# A nanobody against a Woykebacteria DUF4258 protein

The target, a DUF4258 domain-containing protein from Candidatus Woykebacteria, or possibly one domain of it: MLNYILREIIFRNHVSDKIDIFKELGWDISFNQIKNTVNNPDLTGKTKQNQPTAITFLNQKHILRVVYEIRNDIIEVITIHISRKGRYGT

The starting binder, a nanobody of 125 residues: QVQLVESGGGVVQTGDSLMLSCTVSGHTSSVEEAGWFRQTPRKQREFVAAIIYRNGEEIYGNSVKGRFTVSRDNAKNMVYLRMNSLKPEDTAVYFCAVATTVDGYAIEESDYDYWGQGTQVTVSS

Structure prediction before any mutation:
């Protein structure tokens, strides 16, 4: 979805709250890391509402998942998640 | 248990589109995520795409982003892979797989419990 010209990335206010919550849980997620995930993801995807997602691996068991939208060549990050991957008990 | 059968493979030309189908049968209520992998003779199975049953989220490998779409028809217990803008590099045996014991997301081959036997896709130049 990204073109060869870098788009401006802005953040919905909620994202800073999520960053703070993750820091309290021991995850140091920065705005630059989120931007890098959008620009150079390990995996991509879509929500059921057709919102694009970008995924990067944080470690063997966890991913950072960024939900965003594109409007008028501007990328707006809607929210972020830290999620597990794999089977139960691994 | 769960049984999977792929169909729709074949020989196509560069730039063509093709849709693969996967029939999911047996204990289908246990399935949490369905995915597509592909394999060439000398490589490990590569993750292609997945769809999460609970919320409909789709996940794609970087080599296929923007060209492939995974979808499902819950009423028919079918999973699909629509492949557009096919390249010779997409030539592989394509496998449908499902995961029943997922902790978050199933992405790697080892996260998937049940596998189909595969269908060959060959993209000529």
């Amino acid at each position: 979805m990204l073109n060869y010209i870098l788009r401006e990335i802005i953040f919905r206010n909620h994202v800073s709250d999520k960053i703070d919550i993750f820091k309290e849980l021991g995850w140091d997620i920065s705005f630059n890391q989120i931007k890098n995930t959008v620009n150079n993801p390990d995996l991509t995807g879509k929500t059921k509402q057709n919102q694009p997602t970008a995924i990067t691996f944080l470690n063997q068991k966890h991913i950072l998942r960024v939900v965003y939208e594109i409007r008028n060549d501007i990328i707006e990050v809607i929210t972020i998640h830290i999620s597990r991957k794999g089977r139960y008990g691994t | 248990q769960v049984q999977l059968v792929e169909s729709g493979g074949g020989v196509v030309q560069t730039g063509d589109s093709l849709m693969l189908s996967c029939t999911v049968s047996g204990h289908t209520s246990s399935v949490e995520e369905a995915g597509w992998f592909r394999q060439t003779p000398r490589k490990q199975r590569e993750f292609v795409a997945a769809i999460i049953y609970r919320n409909g989220e789709e996940i794609y490998g970087n080599s296929v982003k923007g060209r492939f779409t995974v979808s499902r028809d819950n009423a028919k217990n079918m999973v699909y892979l629509r492949m557009n803008s096919l390249k010779p590099e997409d030539t592989a045996v394509y496998f449908c797989a499902v995961a029943t014991t997922v902790d978050g997301y199933a992405i790697e081959e080892s996260d998937y419990d049940y596998w189909g036997q595969g269908t060959q896709v060959t993209v000529s130049s």

All structures and outcomes here came from prediction, and no binding was measured. Residues are numbered sequentially along each chain, without an antibody numbering scheme.

## The site

The target offered strands bearing hydrophobic Leu43, Ile55, Phe57 and Ile63, along with basic Lys46, Arg65 and Arg84, which led into a loop running from Lys85 to Tyr88. The binder's CDR2 and nearby framework lay along target residues 41 to 46, with binder Phe47 and Ile59 against Leu43. Its CDR3 reached across the strands and followed the loop.

Each variant was made from the parent, meaning the best design up to that point, and compared with it. Edited positions always belong to the binder.

## The CDR2 and CDR3 loops

In the variant combining isoleucine 52 to alanine with threonine 100 to valine, predicted recognition of the target was far poorer than in the parent. Neither original residue, in CDR2 and CDR3 respectively, had touched the target consistently, yet the variant could not be placed with confidence. Any damage was presumably indirect.

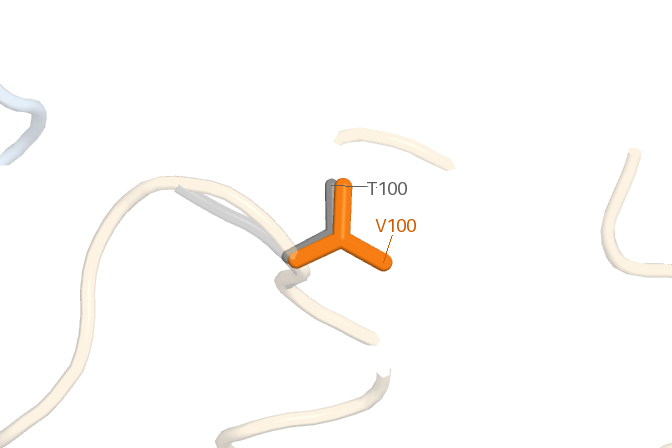
Threonine 100 to valine, overlaid on the parent's pose with no target residue near enough to draw; close-ups show old side chains in gray, new ones in orange and target residues in blue. The close-ups each come from a single predicted structure, whose polar contacts are dashed; the text follows the consensus of the predictions, so the two can differ.

The modelled interaction made by the threonine 100 to valine variant, with no other edit, lost much of its strength against the parent. Again no reliable pose emerged, so this edit was damaging by itself. Valine replaces threonine's hydroxyl with a methyl of similar size, which suggests that the hydroxyl helped shape CDR3.

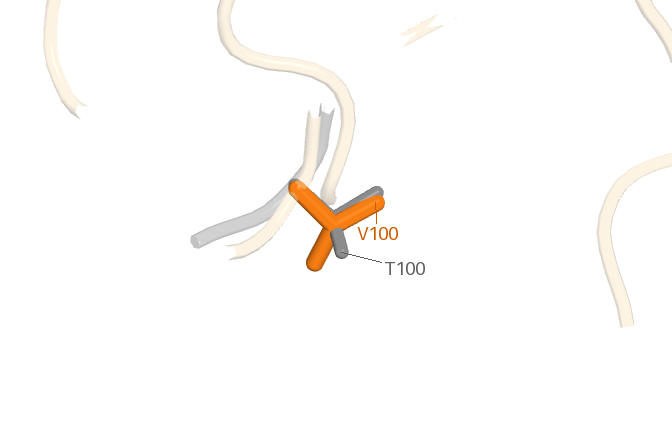
Threonine 100 to valine on the parent's pose, with no target residue within drawing range.

Introduced together, glutamate 58 to alanine and tyrosine 105 to tryptophan gave a severely compromised predicted affinity. Glu58 in CDR2 had rested against target Lys46 and hydrogen-bonded to it backbone to backbone. Tyr105 in CDR3 had lain against target Ile63, Arg65 and Ser83, with a hydrogen bond to Arg65 and backbone pairing to Arg84 and Gly86. The variant's pose was uncertain, and either the trimmed glutamate or the bulkier ring could have been responsible.

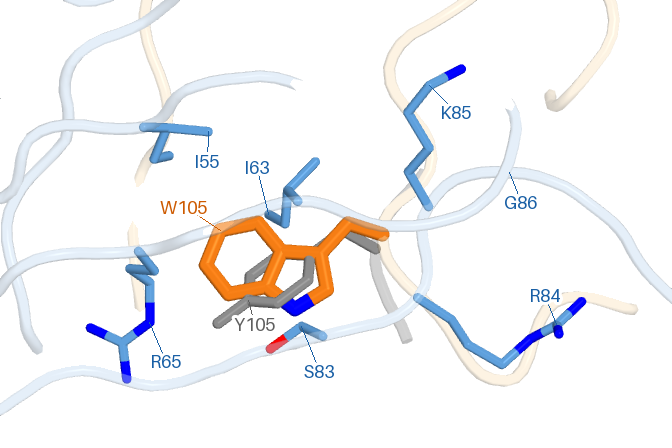
Tyrosine 105 to tryptophan among target Ile55, Ile63, Arg65 and residues 83 to 86.

Asparagine 55 to tryptophan and tyrosine 112 to glutamate, applied together, yielded a much looser binder in the model. Position 55 in CDR2 only grazed target Lys48 with either side chain. Tyr112 in CDR3 had made a backbone hydrogen bond to target Arg87, whereas Glu112 made no lasting contact. Binder Thr101 and Asp103 also lost their backbone pairing with target Tyr88 and Gly86, suggesting that CDR3 had shifted.

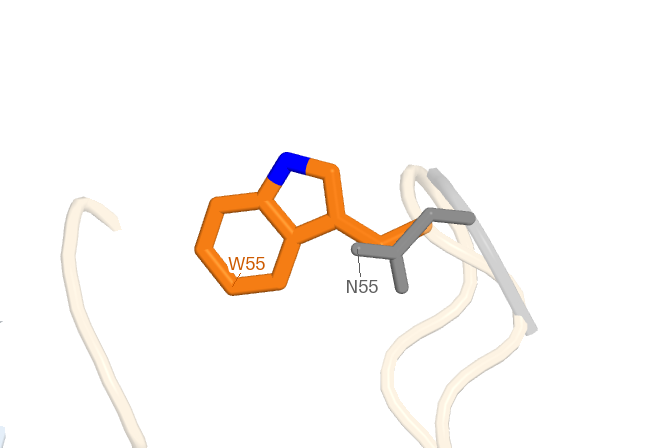
Asparagine 55 to tryptophan, with no target residue close enough to appear.

After valine 102 to alanine, the binder was expected to bind more loosely. Val102 in CDR3 had brushed target Gly86 and Tyr88, and alanine brushed Gly86 and Arg87. The larger change lay next door: binder Thr101 and Asp103 again lost their backbone bonds, while Gly104 paired with target Gly86 instead. The branched valine may have kept this stretch in register.

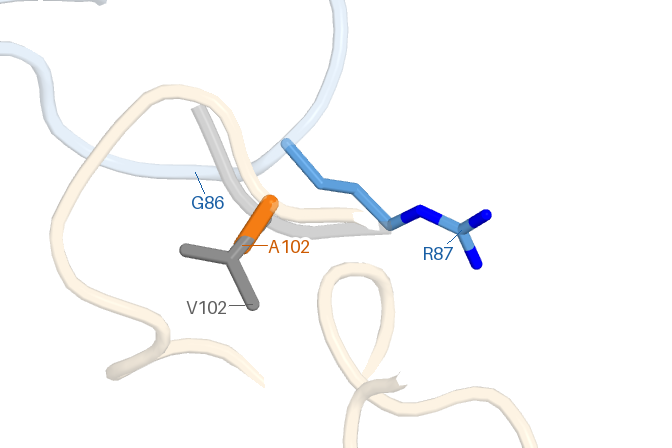
Valine 102 to alanine beside target Gly86 and Arg87.

## The strand face and its borders

In the variant with glutamate 57 to arginine and tyrosine 105 to phenylalanine, computed recognition was far poorer than in the parent. Glu57 in CDR2 had formed a salt bridge with target Arg65, the residue to which Tyr105 hydrogen-bonded. Reversing the charge and removing the hydroxyl plausibly made that site unfavorable. The binder adopted a different pose, with Arg57 against target Ile21 and bridging to Glu24, and Phe105 against His14, Asp17, Lys18 and Ile21.

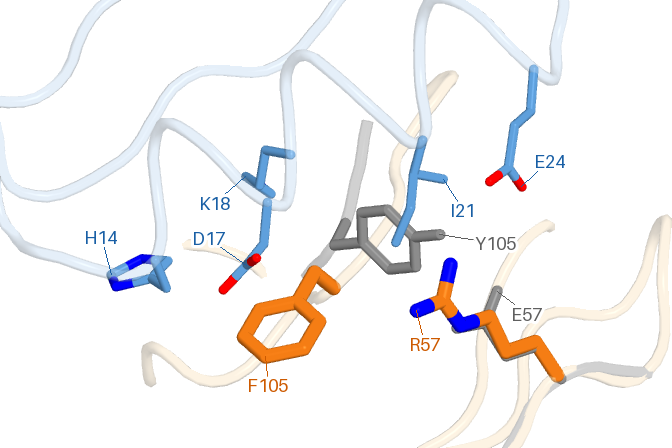
Glutamate 57 to arginine and tyrosine 105 to phenylalanine, with the old binder laid onto the new pose, near target His14, Asp17, Lys18, Ile21 and Glu24.

The predicted interaction made by the variant with asparagine 55 to serine and tyrosine 105 to arginine weakened sharply against the parent. No dependable pose was found. Asn55 had hardly engaged the target, while arginine at 105 would bring positive charge close to target Arg65. That made position 105 the likelier cause, though the pair did not isolate it.

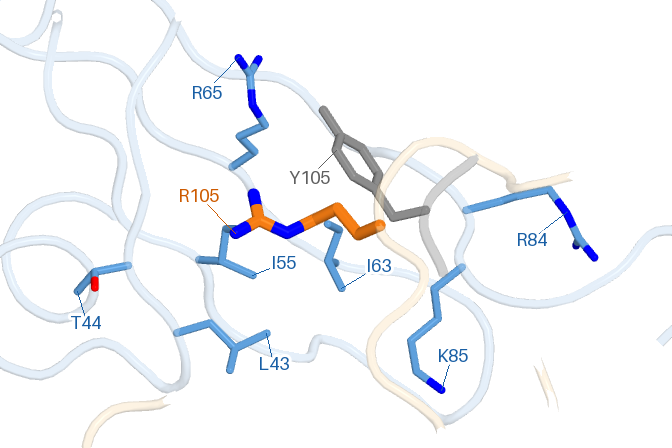
Tyrosine 105 to arginine on the parent's pose, near target Leu43, Ile55, Ile63, Arg65 and Arg84.

Introduced into CDR3, isoleucine 107 to leucine and aspartate 111 to tyrosine greatly reduced the predicted affinity. Ile107 had nestled against target Leu43, Phe57 and Lys85, and Asp111 against Gly86. Leucine branches differently from isoleucine, and tyrosine needs much more room than aspartate. Either might have spoiled the fit, but there was no trustworthy pose to inspect.

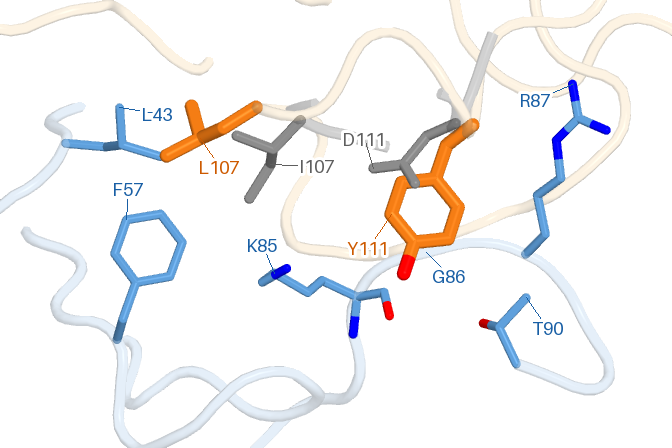
Isoleucine 107 to leucine and aspartate 111 to tyrosine on the parent's pose, with target Leu43, Phe57 and Lys85 to Arg87.

Glutamate 58 to aspartate with tyrosine 112 to tryptophan yielded what was computed to be a far looser binder. The original residues had met target Lys46 and Arg87 respectively, and the variant had no well-defined placement. Keeping an acid at 58 and an aromatic ring at 112 was not enough, perhaps because length or shape mattered too.

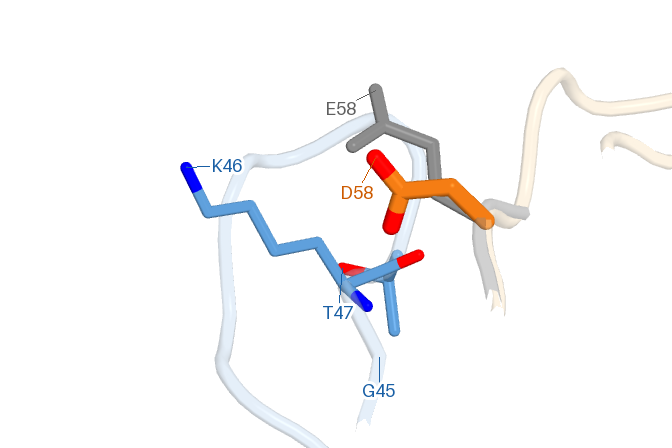
Glutamate 58 to aspartate on the parent's pose, beside target Gly45, Lys46 and Thr47.

After tyrosine 105 to leucine, the binder was predicted to bind much more loosely. Leucine kept the backbone pairing with target Arg84 and Gly86 and still touched Ile63, but it lost the packing against Arg65 and Ser83 and the hydrogen bond to Arg65. This single edit pointed to the tyrosine side chain itself, which offers both a flat surface and a polar tip.

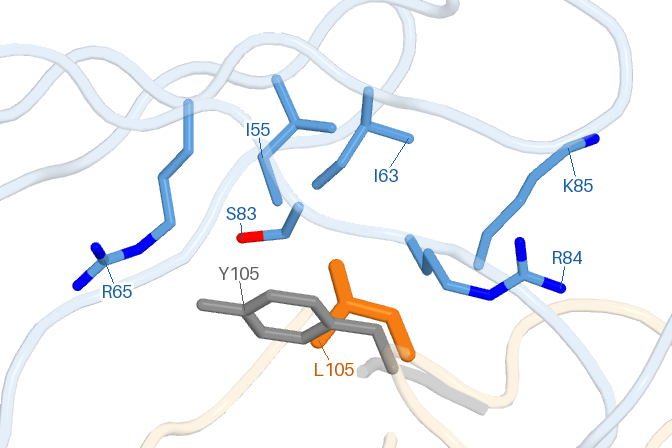
Tyrosine 105 to leucine with target Ile55, Ile63, Arg65 and Ser83 to Lys85.

In the variant with glycine 56 to leucine and aspartate 113 to proline, modelled recognition was poorer than in the parent. Leu56 in CDR2 reached target Lys48, where glycine had made no regular contact. In CDR3, Pro113 lay against target Arg87 but could not replace the salt bridge made by Asp113. The lost charge pair may have outweighed the added packing.

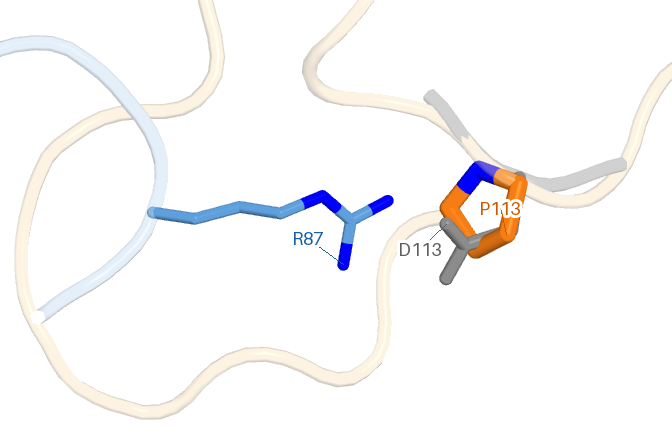
Aspartate 113 to proline beside target Arg87.

The interaction made by the variant with glutamate 58 to aspartate and tyrosine 105 to proline was predicted to lose a great deal of strength. Its pose remained unresolved. Besides lacking the aromatic ring, proline has no backbone NH to donate, so it would be expected to disturb pairing with target Arg84 and Gly86. The shorter acid may have contributed. The starting design was still the parent.

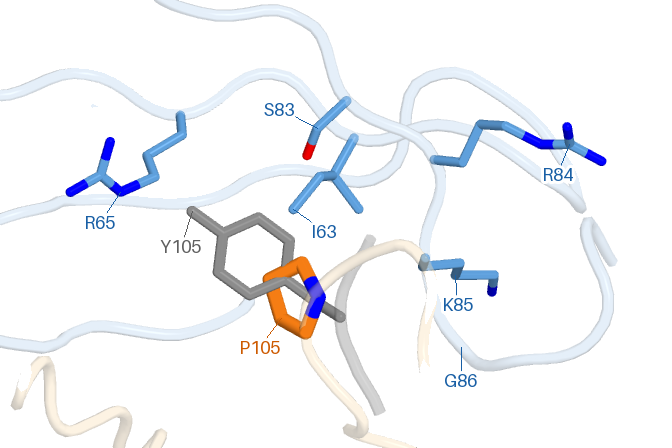
Tyrosine 105 to proline with target Ile63, Arg65 and Ser83 to Gly86.

## Along the target's Arg87 loop

Introduced into CDR3, serine 110 to tryptophan improved the predicted affinity. Ser110 had made a backbone hydrogen bond to target Arg87, whereas tryptophan only skimmed that residue, so the contacts did not explain the gain. This variant became the parent.

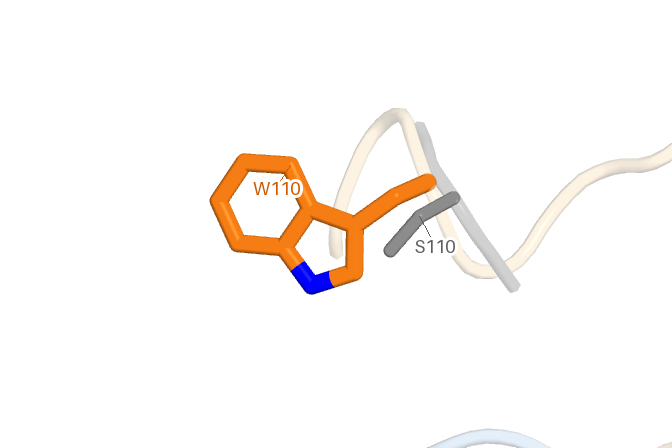
Serine 110 to tryptophan, with no target residue near enough to show.

Glycine 56 to aspartate and threonine 101 to serine, applied to this parent, yielded a tighter binder in the model. Position 56 stayed clear of the target. Ser101 kept the backbone pairing with target Tyr88 but lacked the hydrogen bond that Thr101 had made to Arg87 in this parent, and binder Ile107 gained contact with target Ile63. Extra negative charge might suit so basic a site, but neither edit was tested alone. Both were carried forward.

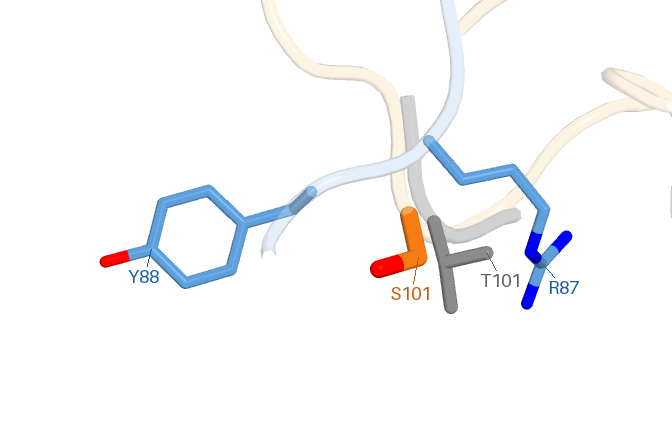
Threonine 101 to serine beside target Arg87 and Tyr88.

After glutamate 109 to proline, the binder was expected to bind about as before. Neither residue at this CDR3 position held any contact with the target, and the loop apparently tolerated proline, although binder Ile107 no longer reached target Ile63. The edit was not kept.

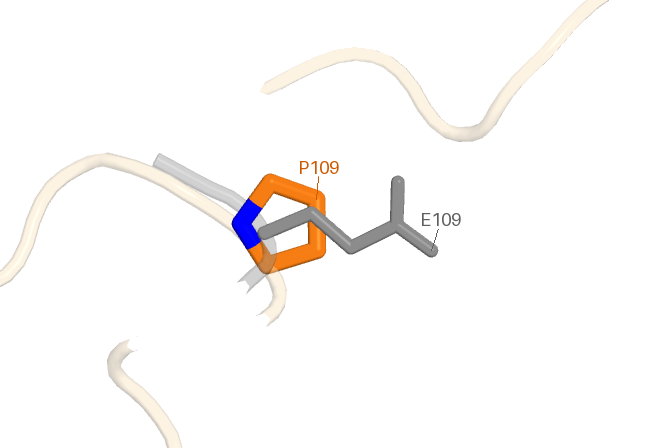
Glutamate 109 to proline, with no target residue close enough to draw.

In the variant with tryptophan 110 back to serine and aspartate 111 to glutamine, predicted recognition improved over the parent. Position 110 remained in only faint contact with target Arg87. The longer Gln111 lay against both Gly86 and Arg87, where aspartate had reached only Gly86, while binder Ile107 lost its contact with target Ile63. Glutamine's reach was a plausible, though unisolated, source of the gain. This variant became the parent.

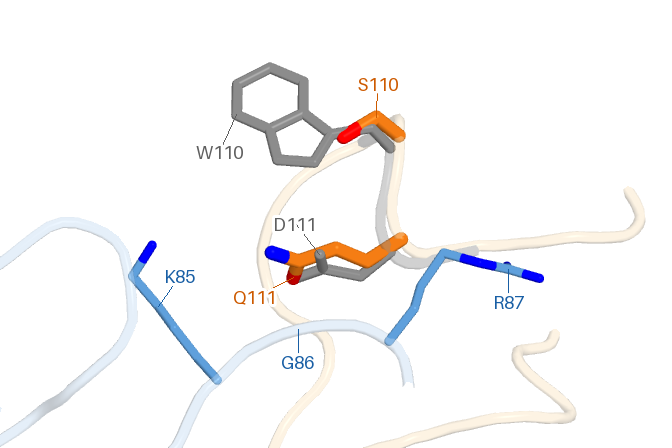
Tryptophan 110 to serine and aspartate 111 to glutamine with target Lys85, Gly86 and Arg87.

The computed interaction made by the variant with isoleucine 107 to phenylalanine and aspartate 113 to glycine lost strength against the parent. Phe107 kept the contacts with target Leu43, Phe57 and Lys85 and added Ile63, but Gly113 gave up the salt bridge to Arg87. As with proline at 113, losing the acid accompanied a setback, though the larger ring could also have played a part.

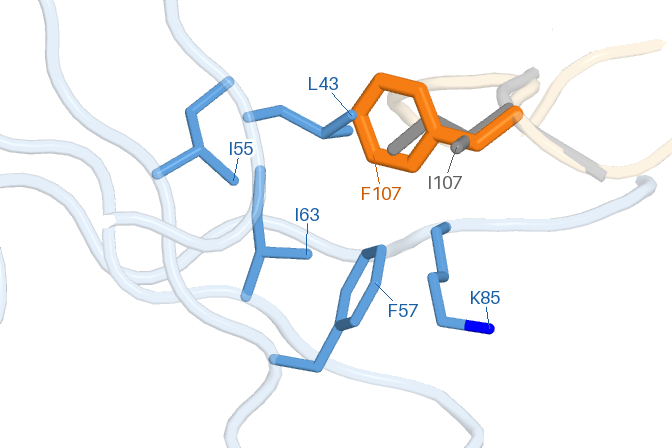
Isoleucine 107 to phenylalanine among target Leu43, Ile55, Phe57, Ile63 and Lys85.

Introduced together, valine 102 to aspartate and glycine 104 to proline badly compromised the predicted affinity. Val102 had lightly touched target Gly86 and Tyr88, and Gly104 had grazed Arg84. No credible pose remained. These positions flank binder Asp103, so the edits may have distorted the backbone that paired with the target loop.

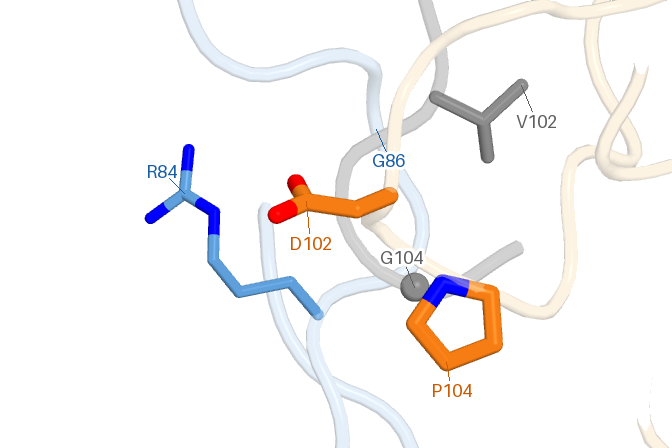
Valine 102 to aspartate and glycine 104 to proline near target Arg84 and Gly86.

Aspartate 113 to glutamate yielded a binder predicted to be roughly equivalent to the parent. Glutamate preserved the salt bridge with target Arg87 and added some packing against it, suggesting that charge mattered more than length here. The parent kept Asp113.

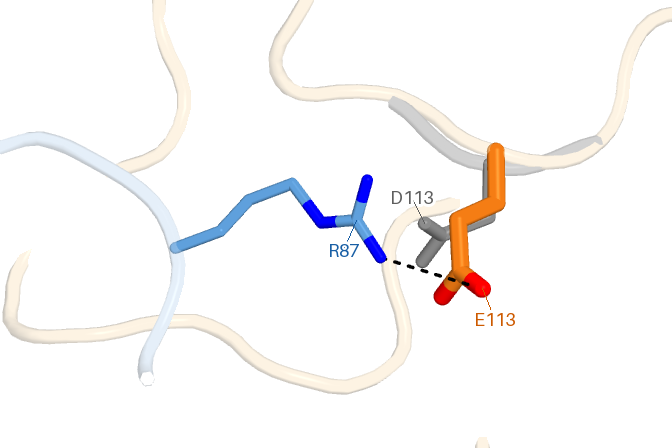
Aspartate 113 to glutamate beside target Arg87.

## The whole interface

The best design overall carried glycine 56 to aspartate, threonine 101 to serine and aspartate 111 to glutamine. Its interface was modelled with confidence, and it was predicted to bind far better than the starting design.

Its sequence: QVQLVESGGGVVQTGDSLMLSCTVSGHTSSVEEAGWFRQTPRKQREFVAAIIYRNDEEIYGNSVKGRFTVSRDNAKNMVYLRMNSLKPEDTAVYFCAVATSVDGYAIEESQYDYWGQGTQVTVSS

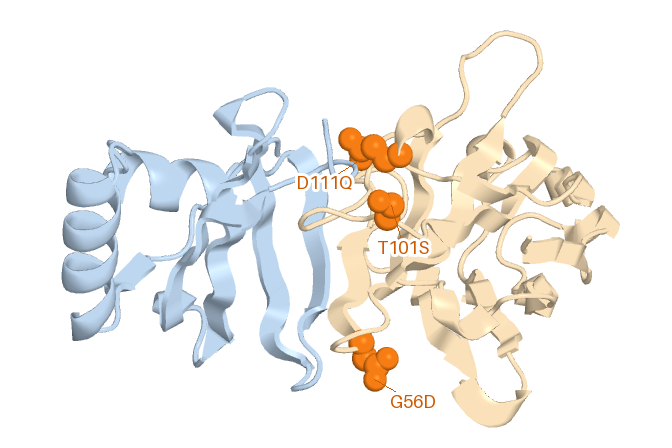
The final complex, with the target pale blue, the binder pale orange and side chains that differ from the start as orange spheres.

The predictions favored tyrosine at binder position 105, spanning target Ile63, Arg65 and Ser83, and a CDR3 backbone paired with target Arg84, Gly86 and Tyr88. Hydrophobic binder residues Phe47, Ile59 and Ile107 covered the patch around target Leu43, while Tyr60 and Asn62 hydrogen-bonded to the nearby backbone, although of these only 107 was varied.

The target's basic residues were met by acids: binder Glu57 with Arg65, Glu58 with Lys46, Asp103 with Arg84, Glu108 with Lys85, and either aspartate or glutamate at 113 with Arg87. Binder Asp56, Ser101 and Gln111 were favored in combination, and position 109 accepted proline.

The predictions argued against replacing binder Tyr105, Thr100 or Val102, even though the latter two made little or no contact. With less certainty, since those edits came in pairs, they also discouraged positive charge facing target Arg65, removing the acid at 113, altering Glu58, Ile107 or Tyr112, and placing proline at 104.